The starting design is a 126-residue nanobody modelled against the Ig-like V-type domain of chicken V-set and immunoglobulin domain-containing protein 1, where it lies across a strand face and the adjoining loops. None of the binders described here has been made or assayed; structures and binding effects alike are predictions.

Target sequence: VVVTVPEKTVNVKTGGNATLLCTYTSSQPLGNFFIQWSFYSAKESQLHTIYYYSEGQSYSYGEFKDRITAATSPGNASITISNMQPSDTGSYTCEVFSPQDDAGQSQKSVIVNVL

Starting design: EVQLVESGGGLVQPGGSLRLSCAASGRTEGIIYMAWYRQAPGKGRELVAGITRRGSPNYADSVKGRFTISRDNAKNTLYLQMNSLRPEDTAVYYCVALSFPGPDDEEPGEGAKFYWGQGTLVTVSS

Predicted complex (target, then binder):
Amino acid sequence: VVVTVPEKTVNVKTGGNATLLCTYTSSQPLGNFFIQWSFYSAKESQLHTIYYYSEGQSYSYGEFKDRITAATSPGNASITISNMQPSDTGSYTCEVFSPQDDAGQSQKSVIVNVL
Amino acid sequence: EVQLVESGGGLVQPGGSLRLSCAASGRTEGIIYMAWYRQAPGKGRELVAGITRRGSPNYADSVKGRFTISRDNAKNTLYLQMNSLRPEDTAVYYCVALSFPGPDDEEPGEGAKFYWGQGTLVTVSS
């Protein structure tokens, strides 16, 4: 699985929405794909899972509960996070798991700055 | 933690059938995908079949039409029905679970984890 993040840095204002673009390709396109987003807080130096998606089922975690809207089309792992706050500044990693295709780079990160 | 225990392996003649079972225990509410992998002597591990929580199966081309994967969510048990067995199906079969933190987990930690059973040997030989 090869993950692509076309915009490596996203800048948003406090209270605004951040769209984190992420797409993926696979040599096994009919396989099962599991999408995970994680957040590394610059202030707290901790990694948190914030979102996962598989086959129409998704869950948001922690302080991102009810704040994430995700693309649902094949090959698209993009999310939009609402009501961004300065504490949401940090690194967001898009990771795609595919049991049928473990080749390539399966994760990429986006730096988000909330101003 | 998730623990996986396989059963149902054994010796069978070509053309025969076996049914493998894998019982999952522990924190099973986070399991979103279960699969069978196999490893033949001198080879790497390969995916045989997998199934999502909602029952969507996938198969390796080499077993499609001969093997059927199924899942009993109430018993947290994964099955592999293997029909028309061939000598090249000889391998150690491993049960695998992909687990995410549960829906109610407020501190999901590192996210997704793969858990592996100890394996069950299938030998197809005359």

Numbering is sequential along each chain and follows no antibody scheme. The binder's CDR1 and CDR3 cover an aromatic patch formed by target F34, Y52 and F97, and CDR3 extends to target T49, Y59 and Y61. CDR2 hydrogen-bonds to target E55 and Q100, while the framework meets the target loop around P99. Each variant is compared with the incumbent, the best design so far, and its mutation is carried forward only if it ranks higher.

The first mutation, G111L, replaces a CDR3 glycine whose backbone hydrogen-bonds to target T49. The variant ranks higher and becomes the incumbent. In place of that bond, the leucine lies against target L47 and H48, and binder L98 gains contact with target F97. The new side chain probably buries nonpolar surface that glycine leaves uncovered.

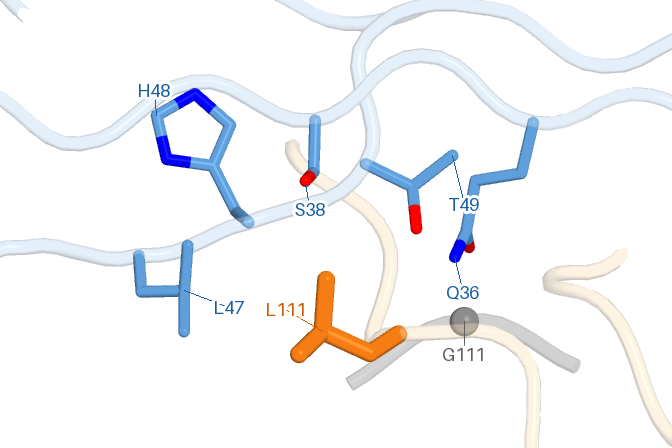
G111L is shown with the old residue in gray, the new one in orange, and target Q36, S38, L47, H48 and T49 in blue. The close-ups each come from a single predicted structure, whose polar contacts are dashed; the text counts only contacts that most of the models share.

A112L enlarges the neighboring alanine, which touches target F97 and forms a backbone hydrogen bond to target Q36. The calculation disfavors it. Leucine keeps both interactions and adds packing against Q36, so the contacts do not explain the decline, although space here may be limited.

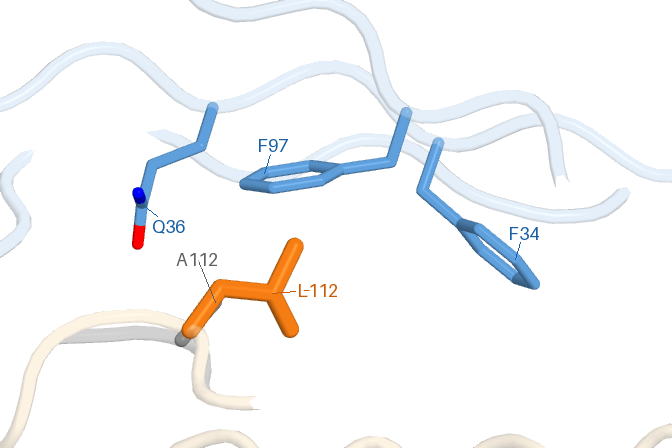
A112L is shown beside target F34, Q36 and F97.

F114Y adds a hydroxyl to a CDR3 ring that rests on target F97. This variant is predicted to bind more tightly and takes over as the incumbent. Tyrosine retains F97, reaches target Q105 and hydrogen-bonds to the backbone of target G104, while binder Y37 engages target P99 and A103. The hydroxyl appears to supply a polar anchor without sacrificing aromatic packing.

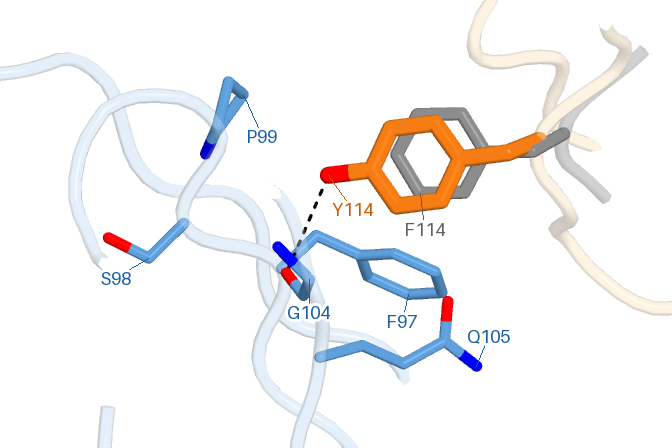
F114Y appears with target F97, G104 and Q105.

L98Y puts an aromatic ring in place of the CDR3 leucine that contacts target F34 and F97. The variant ranks far lower. Its placement on the target is too uncertain for new contacts to be described. One possibility is that tyrosine cannot fit against the two target rings as leucine does.

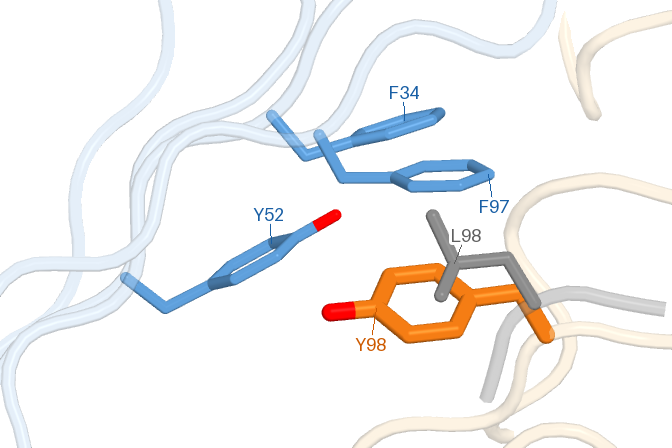
L98Y is drawn with target F34, Y52 and F97.

In CDR2, R54W replaces an arginine lying against target E55. The mutation is predicted to be tolerated, with no clear gain, and the incumbent stands. Tryptophan contacts target Q57 instead, perhaps trading one peripheral contact for another of similar worth.

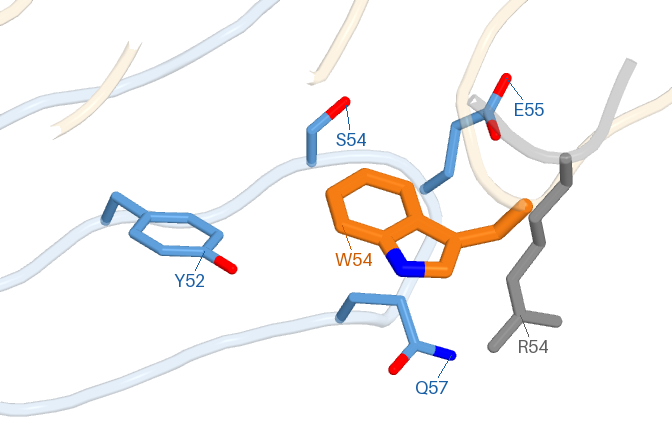
R54W is shown near target E55 and Q57.

Y114Q exchanges the tyrosine that touches target F97 and Q105 and bonds to the G104 backbone for a flexible amide. By the score, the result is greatly inferior. Glutamine keeps only the F97 contact, and binder Y37 loses target A103. Hydrogen-bonding capacity alone seems insufficient without a ring to provide surface and position the polar group.

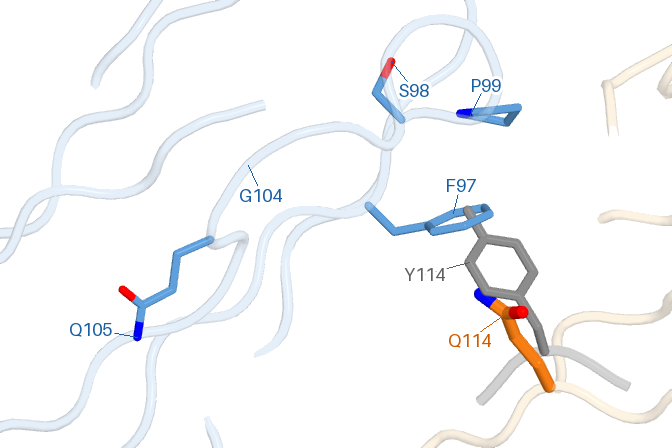
Y114Q is pictured with target F97, G104 and Q105.

G109R alters a CDR3 glycine that shares a backbone-to-backbone hydrogen bond with target L47. The ranking is essentially unchanged, so glycine stays. Arginine only grazes target Q46 and L47, which suggests that its long, charged side chain finds little to engage.

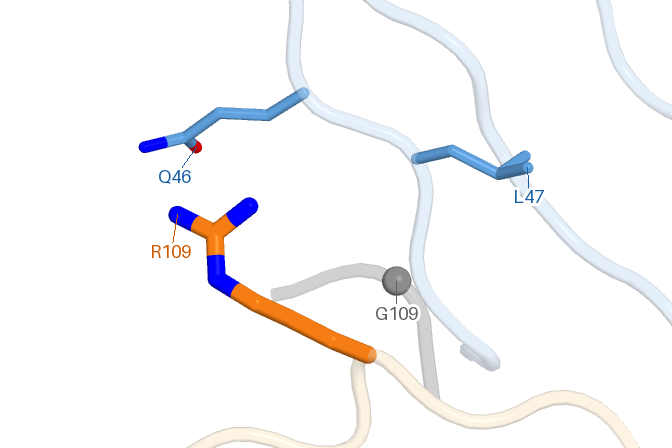
G109R appears alongside target Q46 and L47.

L98M substitutes an unbranched hydrophobic chain for the leucine on target F34 and F97. The variant is predicted to bind much more weakly. Methionine still touches both rings, but binder Y37 and Y114 lose their hydrogen bonds to the target backbone at P99 and G104. Leucine's particular shape may help seat the surrounding interface.

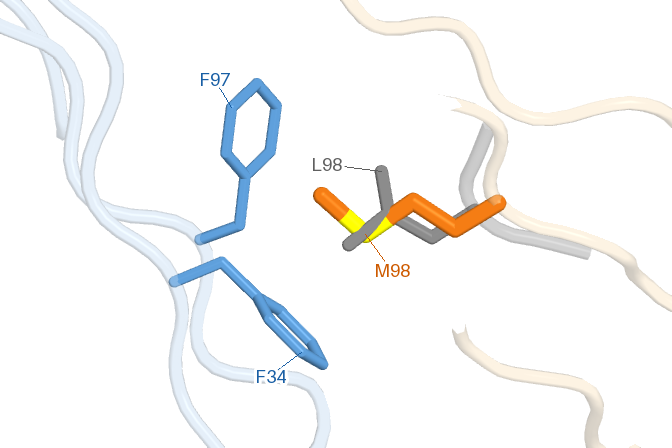
L98M is shown with target F34 and F97.

F100N places a small polar residue in CDR3, where phenylalanine contacts target F34, I35, Q36, Y52 and F97. It ranks lower than the incumbent. Asparagine retains only Y52, and although binder D105 and E107 gain backbone bonds to target G62, the loop loses contacts with target Y59 and Y61. Reduced coverage of the aromatic patch is the likely cost.

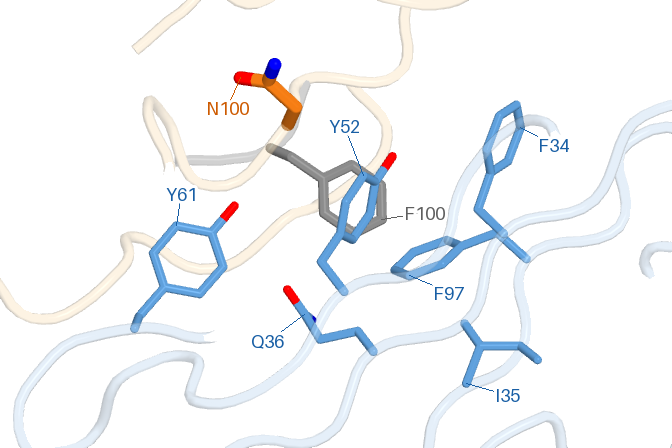
F100N is drawn among target F34, Q36, Y52 and F97.

In CDR1, Y33V shortens a side chain that rests against target F34 and P99. The change is predicted to be damaging. Valine reaches both residues, yet binder Y114 loses its hold on target G104 and Q105. The larger ring may help set the nanobody's orientation, with consequences beyond its immediate neighbors.

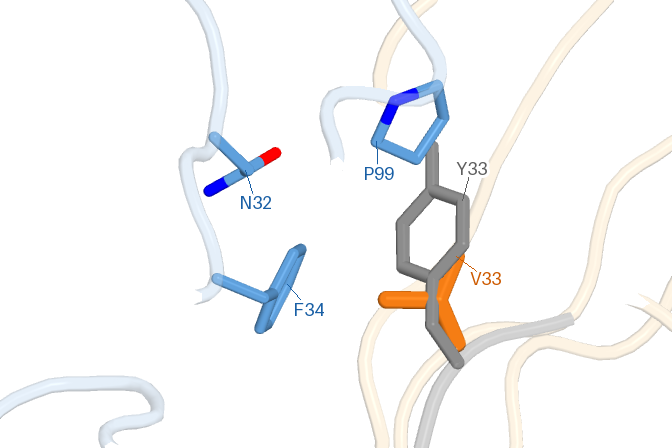
Y33V is shown beside target N32, F34 and P99.

P108S replaces a CDR3 proline that only brushes target Q46 and L47. The calculation has no clear preference, and the incumbent is retained. Serine makes no persistent contact with the target, consistent with a side chain that contributes little at this position.

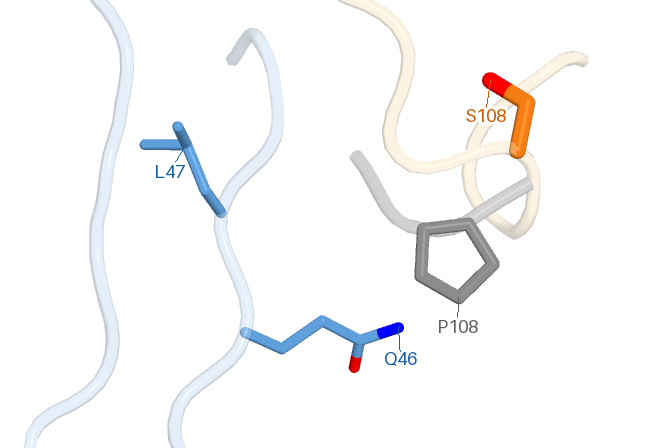
P108S appears with target Q46 and L47.

N58Y enlarges a CDR2 asparagine that, in the incumbent, has only marginal contact with target N32 and Q100. The two designs rank about equally, and the mutation is not kept. Tyrosine settles against Q100, but covering this polar loop residue apparently adds little.

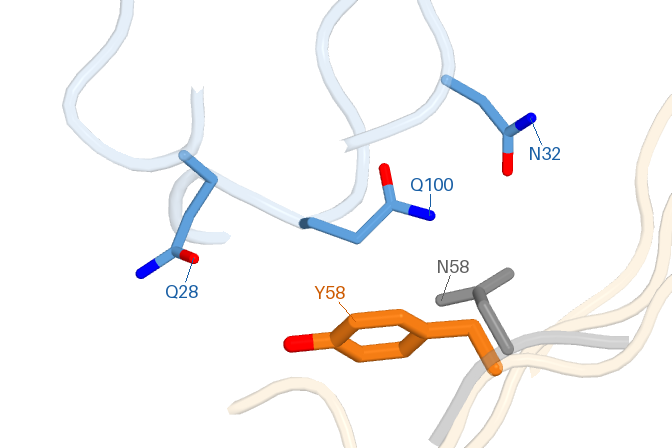
N58Y is pictured near target Q28, N32 and Q100.

Y114L puts an aliphatic side chain where tyrosine engages target F97, G104 and Q105. Predicted binding is weaker. Leucine preserves the F97 contact but neither touches Q105 nor bonds to G104. Together with the phenylalanine and glutamine comparisons, this suggests that the site rewards a ring and a hydroxyl in combination.

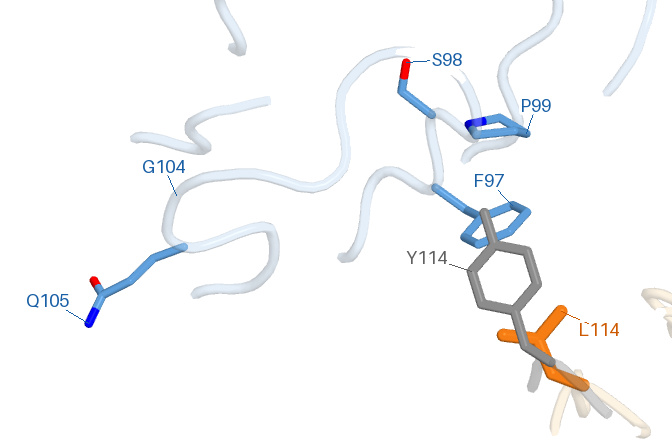
Y114L is shown with target F97, G104 and Q105.

P101M changes a CDR3 proline that lies against target T49 and Y61 and hydrogen-bonds to the latter through its backbone. The effect is neutral by the score, so proline remains. Methionine has no lasting target contact, while binder F100 shifts from target F34 and F97 toward T49 and Y61. This rearrangement may compensate for the contacts the proline provides.

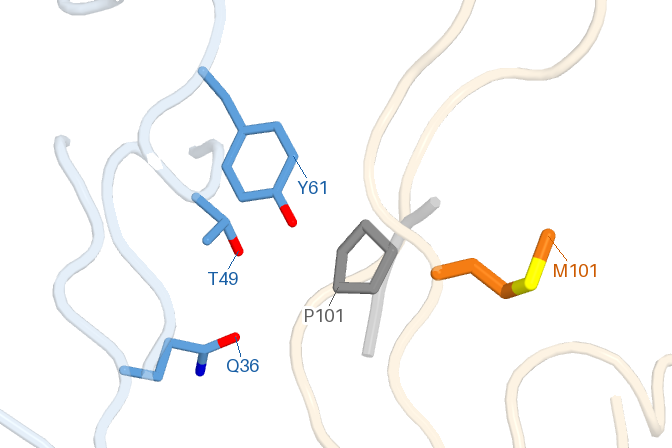
P101M is drawn beside target Q36, T49 and Y61.

A112H introduces an imidazole at the alanine that touches target F97 and bonds to target Q36. The variant is strongly disfavored by the calculation. Histidine keeps F97 but loses the backbone bond to Q36, and binder L111 parts from target H48. Since leucine also ranks lower here, a small residue is probably needed for the loop to sit closely.

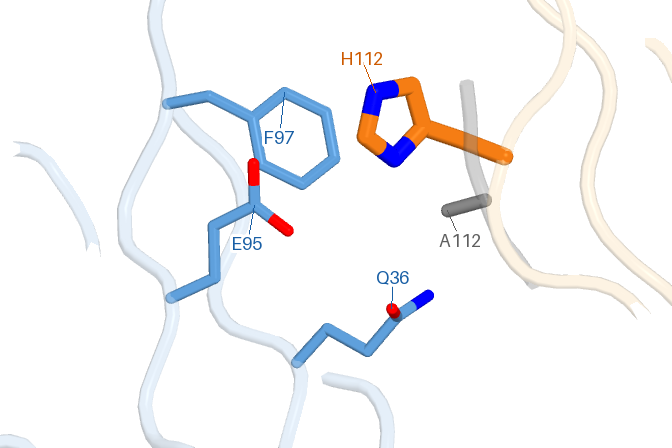
A112H appears with target Q36, E95 and F97.

L98W brings an indole to the leucine position on target F34 and F97. It is predicted to be severely damaging. Tryptophan contacts both rings, but binder F100 loses target F34 and binder T52 loses its hydrogen bond to target E55. With tyrosine and methionine also far behind, the site seems to depend on leucine's compact, branched shape more than on hydrophobicity alone.

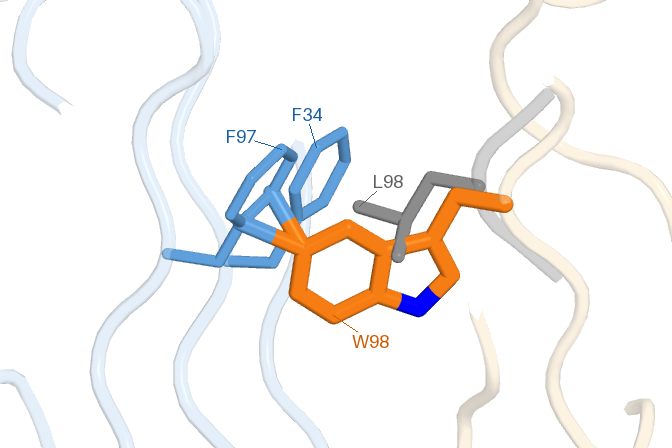
L98W is shown against target F34 and F97.

I32S exchanges a CDR1 isoleucine that touches target F34 for a small polar residue. The variant ranks far higher and becomes the incumbent. Serine keeps F34 and both contacts and hydrogen-bonds to target Y52. Elsewhere, binder R45 gains a bond to the backbone of target D102, and binder F100 leaves target F34 and F97 while gaining Y59. Less bulk and a new polar bond plausibly permit a better seating, though the share of each shift is unclear.

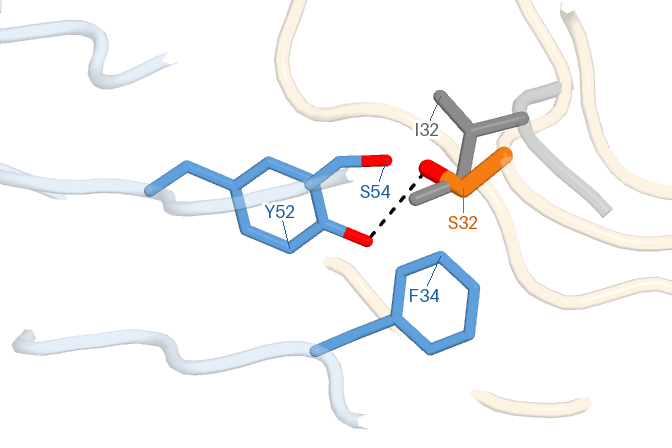
I32S is drawn with target F34, Y52 and S54.

The best design overall therefore carries I32S, G111L and F114Y. It ranks far above the start, and its interface is predicted with confidence.

Final design: EVQLVESGGGLVQPGGSLRLSCAASGRTEGISYMAWYRQAPGKGRELVAGITRRGSPNYADSVKGRFTISRDNAKNTLYLQMNSLRPEDTAVYYCVALSFPGPDDEEPGELAKYYWGQGTLVTVSS

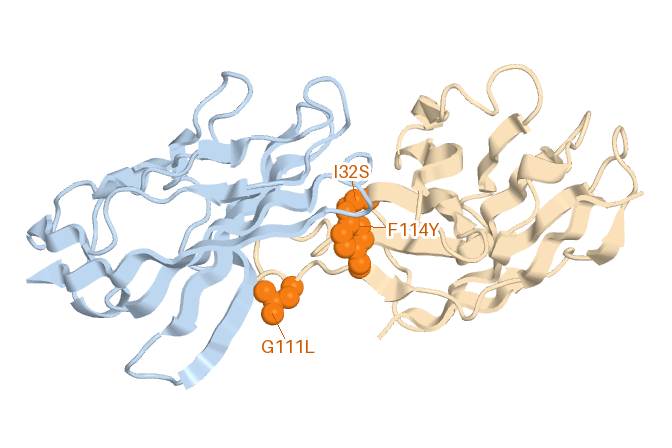
The whole final complex is shown with the target in pale blue, the binder in pale orange, and the side chains that differ from the start as orange spheres.

The predictions favor a binder that fits closely over target F34, Y52 and F97 and places hydrogen bonds around that patch. The fit is best served by leucine at binder position 98, alanine at 112, and aromatic rings at 33 and 100. Around these, the calculation prefers serine at 32 to bond with target Y52, tyrosine at 114 to span target F97 and the G104 backbone, and leucine at 111 to cover target L47. Binder positions 54, 58, 101, 108 and 109 tolerate the one substitution tried at each, without benefit. The changes to avoid are added bulk at 112, an aromatic or unbranched replacement at 98, and loss of the ring at 33, 100 or 114.